# A nanobody against a RelE/ParE family toxin

The target was a type II toxin-antitoxin system RelE/ParE family toxin from the DPANN group.

Target sequence: MSYQLKWSNLALESLEKLPFEIAERILKKLDQVKENPKHFIEGLVGLDFKKVRVGDYRVLVDLLENEKIIAIRDLGHRKNIYKKYKTD

Starting nanobody, numbered sequentially along the chain: QVKLEESGGGLVQAGGSLRLSCAASGSNSNPNIMGWFRQAPGKEREFVADILVKFGTTYYADSVKGRFTIYRDNYKNTVYLQMNSLKPEDTAVYYCNAADARLGIEYWGQGTQVTVSS

The predicted pose of the binder on its target:
Amino acid sequence: MSYQLKWSNLALESLEKLPFEIAERILKKLDQVKENPKHFIEGLVGLDFKKVRVGDYRVLVDLLENEKIIAIRDLGHRKNIYKKYKTD
Amino acid sequence: QVKLEESGGGLVQAGGSLRLSCAASGSNSNPNIMGWFRQAPGKEREFVADILVKFGTTYYADSVKGRFTIYRDNYKNTVYLQMNSLKPEDTAVYYCNAADARLGIEYWGQGTQVTVSS
Repeated sequence: MSYQLKWSNLALESLEKLPFEIAERILKKLDQVKENPKHFIEGLVGLDFKKVRVGDYRVLVDLLENEKIIAIRDLGHRKNIYKKYKTD
Repeated sequence: QVKLEESGGGLVQAGGSLRLSCAASGSNSNPNIMGWFRQAPGKEREFVADILVKFGTTYYADSVKGRFTIYRDNYKNTVYLQMNSLKPEDTAVYYCNAADARLGIEYWGQGTQVTVSS
């Protein structure tokens, strides 16, 4: 049984700001992820959410295993995406 | 300011087909995502399908994959749900849903009844 993807407003805004070809790569990767999330979804040290890697981009997610939902919280380039979530 | 109007519901025998339409109207309507949810009596509203408007990417609930197709009219803010191989368990009120992520606004239609007899 595949997972349902749930897009936050922030994640949709971020996706629409990307070059079209990069956005399509992210969308295609997420189609793979929802069929086998534990294979693709990685934890993050010091953060409550998890990530999916797509080239130089990162998709930040919550994995809700009981509900079979992948909640897409945000996405962006690896150099920038974590800056707004660091609390050091 | 955006209004969603569903149509195409009705009574159909099992194995039959229906096409639901959802027209978005109102000044400057520009949703990012449009889709369908359904609610059967005594059950929670459940996701059926949606489409990312800019990219054309579609998502389906497992229970409808291969039987339902969501698509959009490029010249109108209208989204369609083609429902084939209908089963009695597809009986529900179907709600059109749209979201505008830039404004943080979500819209719902009034619903259209689909009844599938055995």

All structures and binding outcomes described here were predicted by computation rather than measured.

## Phe55→Trp

Phe55→Trp was expected to weaken binding relative to the starting design, which remained the baseline. In the binder's CDR2, Phe55 lay against target Leu15, Glu16, Phe20, Ala23 and Leu27. The candidate could not be placed reliably, but tryptophan may have been too large for this mostly hydrophobic patch.

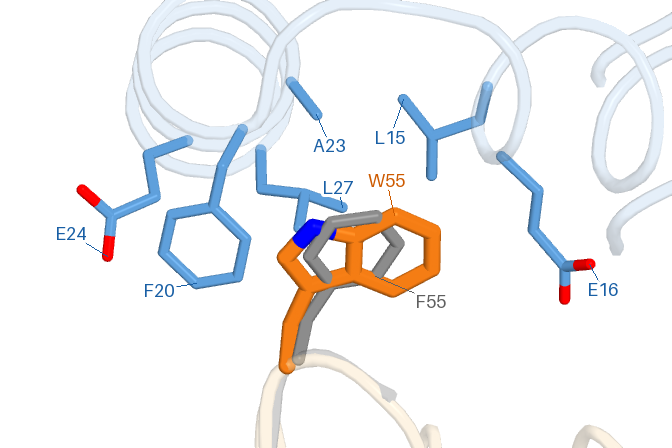
Phe55→Trp, with the old side chain gray, the new one orange, and target residues including Leu15, Phe20 and Leu27 blue. Dashes in these pictures mark polar contacts in a single prediction; some don't hold up in repeat predictions, and the text doesn't count them.

## Tyr59→Phe

With Tyr59→Phe, predicted association was disfavored relative to the baseline. Tyr59, in CDR2, rested on Leu5 of a target strand. Removing only its hydroxyl left the binding geometry uncertain, suggesting that the polar tip mattered despite having no evident hydrogen bond to the target.

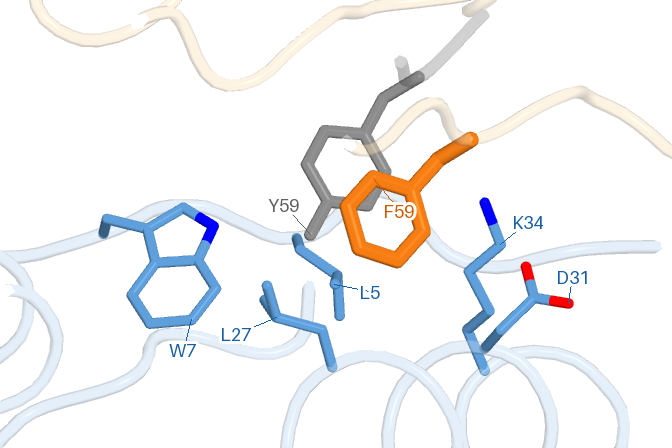
Tyr59→Phe near target Leu5, Trp7, Asp31 and Lys34.

## Leu52→Ile

Incorporating Leu52→Ile reduced predicted affinity. Leu52 of CDR2 met target Trp7, whereas the isoleucine candidate had no dependable placement. Branching closer to the backbone may have spoiled the fit against the indole ring.

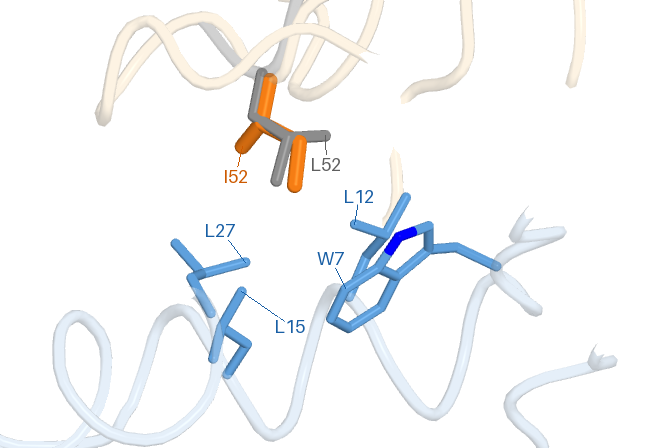
Leu52→Ile with target Trp7, Leu12, Leu15 and Leu27.

## Phe55→Leu

Phe55→Leu appeared detrimental to modelled binding, and no convincing complex emerged. Although hydrophobic, leucine probably could not cover the target surface around Leu15, Phe20 and Leu27 as the phenyl ring had.

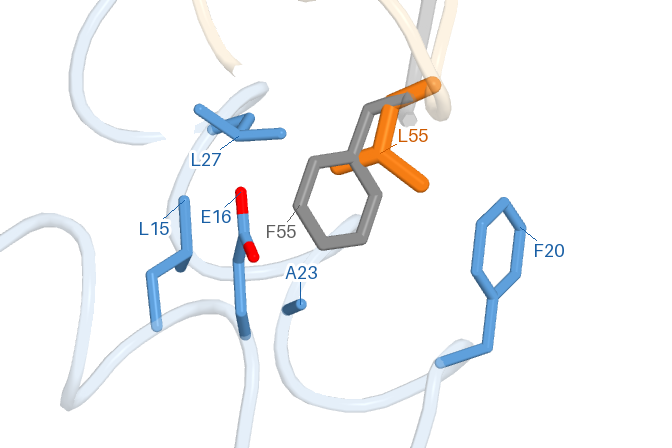
Phe55→Leu overlaid on the baseline pose, beside target Leu15, Phe20 and Leu27.

## Phe55→Ile

When Phe55→Ile was tried, computed binding dropped, and the new contacts could not be assigned. With one larger aromatic and two aliphatic replacements disfavored, the patch around target Phe20 seemed to select for shape as well as hydrophobicity.

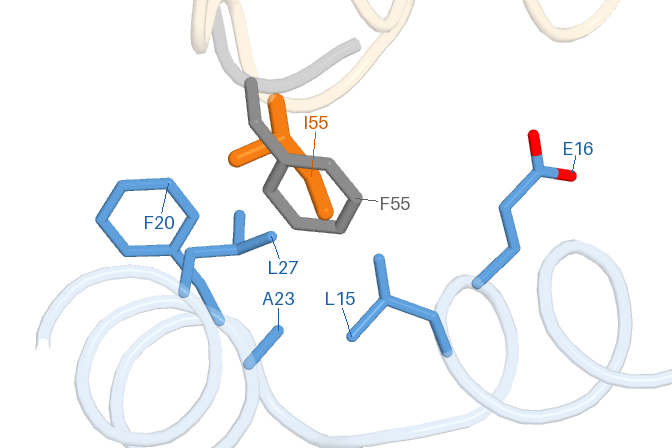
Phe55→Ile among target Leu15, Phe20, Ala23 and Leu27.

## Ala101→His

The predicted outcome of Ala101→His was a less stable complex. Ala101, in CDR3, sat against Asn9 and Leu12 of a target helix. The candidate's orientation was unresolved, though an imidazole could plausibly crowd a site suited to a methyl group.

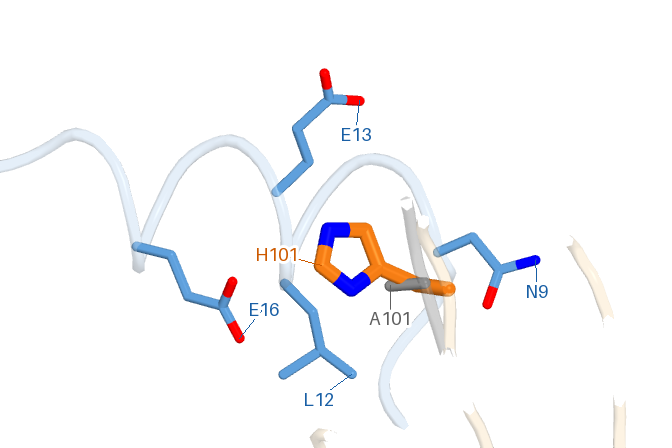
Ala101→His beside target Asn9, Leu12, Glu13 and Glu16.

## Tyr59→Val

Tyr59→Val was expected to weaken binding. No trustworthy arrangement was found, but the short, branched valine may have lacked the reach that brought tyrosine onto target Leu5.

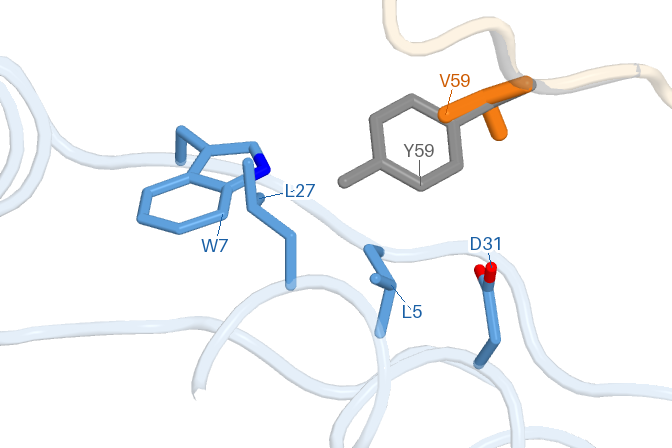
Tyr59→Val superimposed on the baseline pose, with target Leu5, Trp7, Leu27 and Asp31.

## Gly104→Asp

For the candidate carrying Gly104→Asp, modelled association was less favorable than the baseline's. Gly104 of CDR3 only grazed target Asn9, and the candidate's placement was uncertain. Added charge or reduced loop flexibility could have been responsible; the contacts did not settle it.

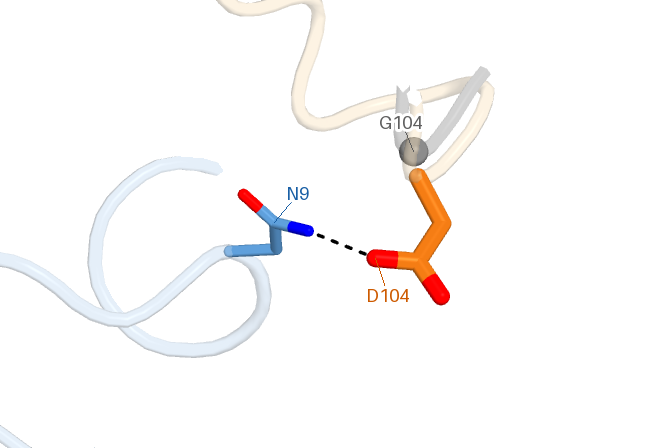
Gly104→Asp next to target Asn9.

## Tyr59→Leu

Introducing Tyr59→Leu lowered predicted affinity and left no well-defined binding mode. Like phenylalanine and valine, leucine offered only hydrocarbon, so the site by target Leu5 may have preferred a ring and hydroxyl together. The starting design was still the baseline.

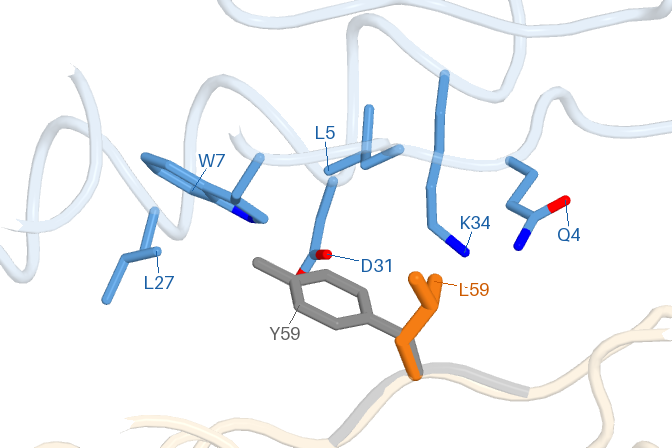
Tyr59→Leu laid onto the baseline pose, near target Leu5, Trp7 and Lys34.

## Arg102→Lys

Arg102→Lys appeared beneficial to predicted binding, and this candidate became the baseline. The CDR3 arginine had brushed target Glu13; lysine kept the positive charge but made no persistent contact. Binder Ala101 also lost its packing against target Leu12, so the contacts did not explain the gain.

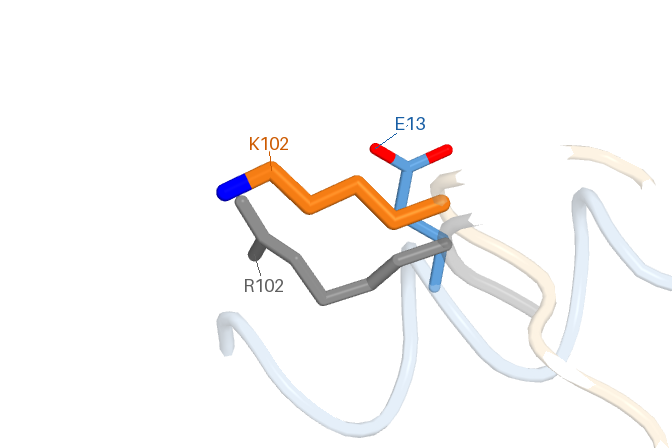
Arg102→Lys beside target Glu13.

## Ala101→Gln

When Ala101→Gln was tried, computed binding fell sharply, and alanine was retained. Ala101 had still rested on target Asn9, while glutamine could not be positioned with confidence. As with histidine, limited room beside the helix was a likely cause.

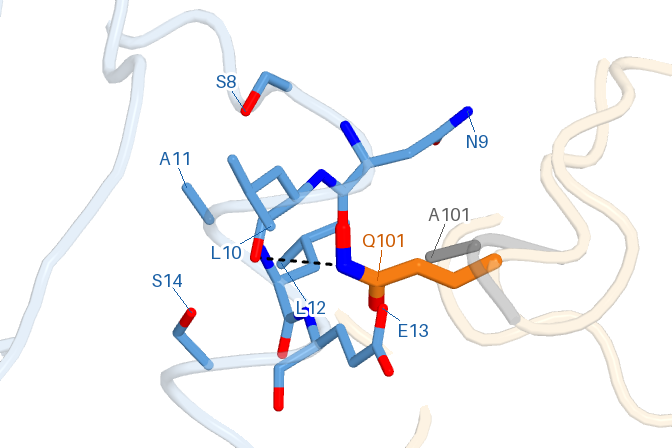
Ala101→Gln along the target segment from Ser8 to Ser14.

## Thr57→Ser

Thr57→Ser destabilized the modelled complex and was not kept. Thr57, in CDR2, made only glancing contact with target Leu27, and the candidate's interface was unresolved. The missing methyl group may have supported local packing or loop shape.

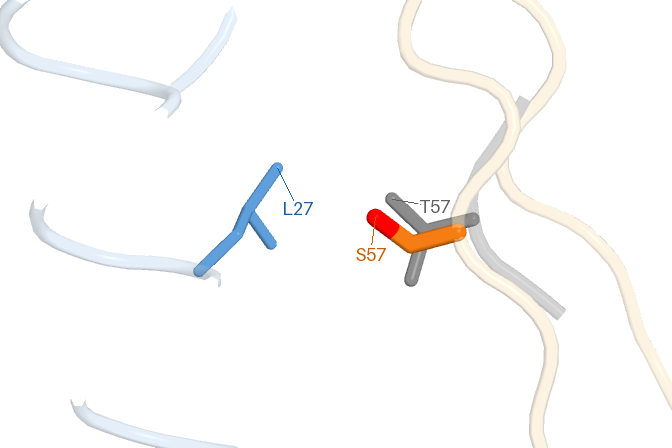
Thr57→Ser near target Leu27.

## Ile33→Leu

Ile33→Leu was expected to improve binding greatly and joined Lys102 in the baseline. In CDR1, isoleucine had pressed against target Leu12, whereas leucine only skimmed Trp7 and Leu12. Elsewhere, binder Tyr59 gained packing against target Lys34, and binder Ala101 recovered its contact with target Leu12. Moving the branch point may have let the surrounding interface seat better.

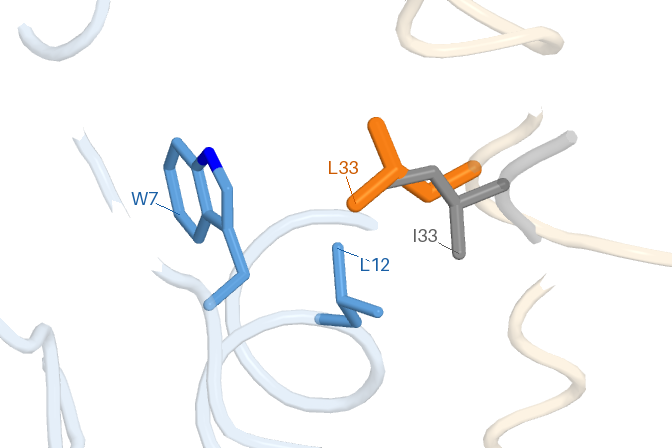
Ile33→Leu with target Trp7 and Leu12.

## Lys102→Arg

With the reversal Lys102→Arg, predicted association was on par with the baseline, so lysine stayed. Lysine had lightly touched target Glu13, while arginine formed a salt bridge with target Glu16. The cost of desolvating the charges may have offset that pairing. Lysine's earlier advantage seemed to depend on the surrounding sequence.

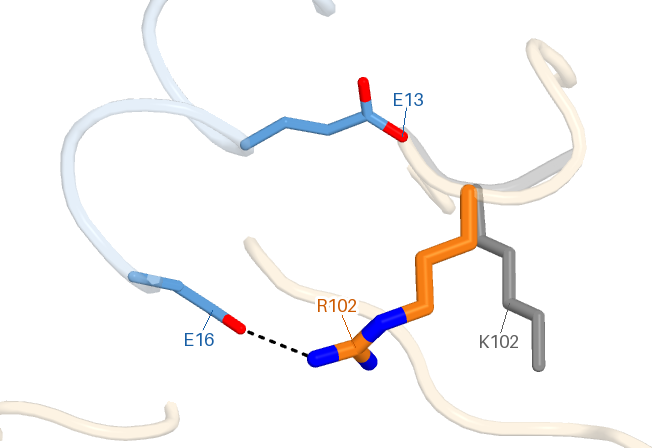
Lys102→Arg with target Glu13 and Glu16.

## Lys54→Phe

Incorporating Lys54→Phe reduced computed affinity, leaving the baseline unchanged. Lys54, in CDR2, lay along target Glu16 and hydrogen-bonded to its backbone. Phenylalanine contacted target Glu16 and Phe20 without that bond, and binder Asn32 lost its packing against Glu16. The rigid ring may have disturbed neighboring contacts by more than it contributed.

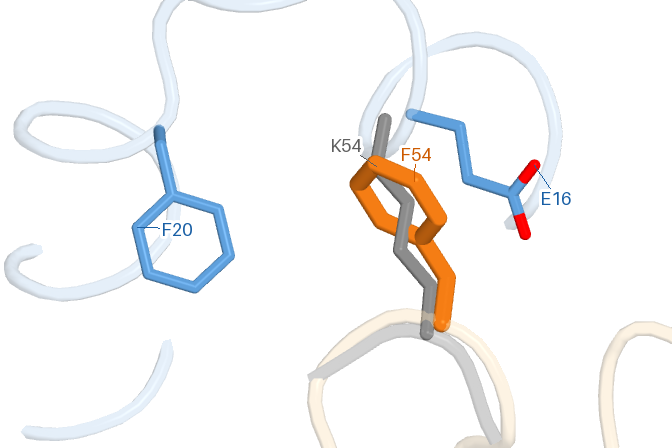
Lys54→Phe beside target Glu16 and Phe20.

## Ala99→Arg

Ala99→Arg appeared strongly beneficial to modelled binding and was carried forward with Leu33 and Lys102. The CDR3 alanine had scarcely reached target Asn9 and Leu12. Arginine hydrogen-bonded to the target's Trp7 backbone and to Asn9, and lay against Leu12. Its advantage probably came from pairing a long aliphatic stem with a tip rich in hydrogen-bond donors, which suited this partly polar, partly hydrophobic site.

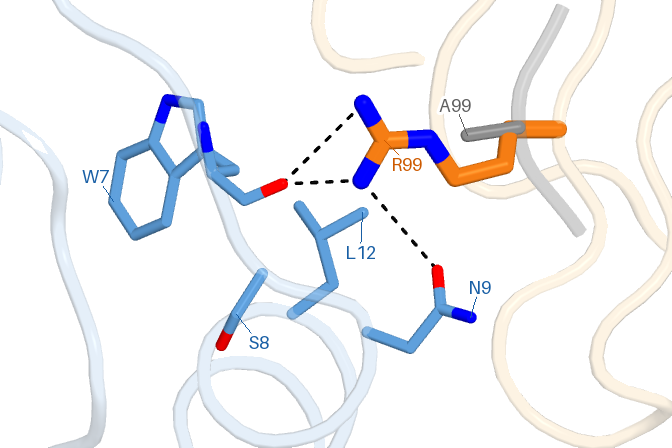
Ala99→Arg among target Trp7, Ser8, Asn9 and Leu12.

## Leu33→Asp

When Leu33→Asp was tried, predicted binding dropped, and leucine was kept. Both side chains made only marginal contact with target Leu12. New hydrogen bonds linked binder Tyr59 to target Trp7 and the binder's Lys102 backbone to target Glu13. However, binder Asn32 and Leu52 lost their packing against target Glu16 and Leu27, respectively. Those losses, or a charge near hydrophobic surface, may have outweighed the added bonds.

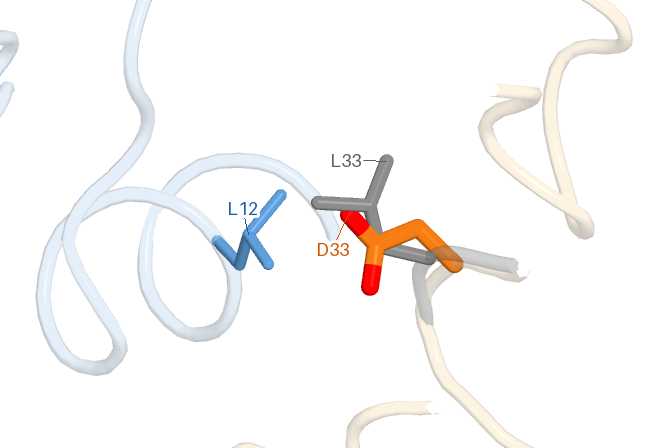
Leu33→Asp near target Leu12.

## Lys54→Met

Lys54→Met left the computed stability of the complex about the same and was not adopted. Methionine kept the packing against target Glu16 but gave up the backbone hydrogen bond and the contact lysine now made with target Phe20. The bond thus seemed dispensable, pointing to shape as the likelier problem with phenylalanine.

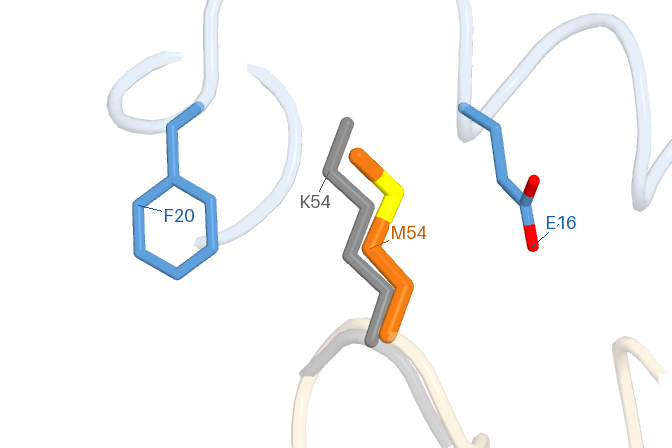
Lys54→Met with target Glu16 and Phe20.

## Leu52→Tyr

Leu52→Tyr was expected to weaken binding severely and was discarded. Leu52 had nestled against target Trp7 and Leu27, whereas the candidate yielded no credible bound arrangement. Together with the isoleucine result, this suggested a snug site sensitive to both bulk and branching.

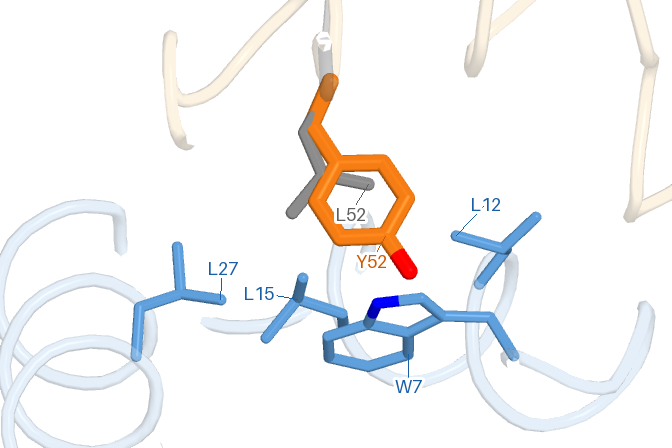
Leu52→Tyr overlaid on the baseline pose, with target Trp7, Leu12, Leu15 and Leu27.

## Ile33→Leu + Ala99→Arg + Arg102→Lys

The best design carried Ile33→Leu + Ala99→Arg + Arg102→Lys. It was predicted to bind far better than the starting nanobody, with a confidently modelled interface.

Final sequence: QVKLEESGGGLVQAGGSLRLSCAASGSNSNPNLMGWFRQAPGKEREFVADILVKFGTTYYADSVKGRFTIYRDNYKNTVYLQMNSLKPEDTAVYYCNARDAKLGIEYWGQGTQVTVSS

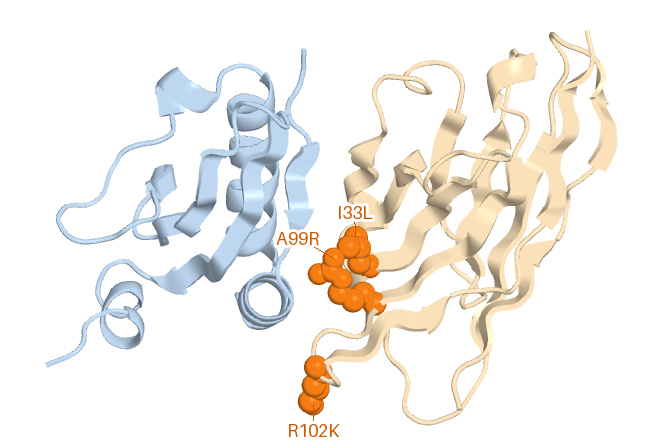
The final complex, with the target pale blue, the binder pale orange, and the side chains from Ile33→Leu + Ala99→Arg + Arg102→Lys as orange spheres.

## What this target wanted from a binder

The predictions favored precisely shaped side chains in the binder's CDR2: Phe55 on the hydrophobic patch around target Leu15, Phe20 and Leu27, Leu52 against target Trp7 and Leu27, and Tyr59 on target Leu5. In CDR3 they favored a long hydrogen-bond donor, Arg99, reaching the target's Trp7 backbone and Asn9, with a small Ala101 beside the helix. Leucine was preferred at binder position 33, apparently for its effect on neighboring contacts.

Binder position 54 accepted a flexible lysine or methionine, and position 102 took lysine or arginine once Leu33 was present. Binder Asn32 engaged target Leu12 and Glu16, and framework Phe47 met target Gln4, although neither was varied.

The predictions argued against added bulk at binder positions 52, 55 and 101, isoleucine at 52, aliphatic substitutes at 55 and 59, phenylalanine at 54, aspartate at 33 or 104, and removal of the Tyr59 hydroxyl or Thr57 methyl. An extra salt bridge or hydrogen bond did not by itself ensure better predicted binding; at position 99, where new bonds accompanied a large gain, they came with added packing.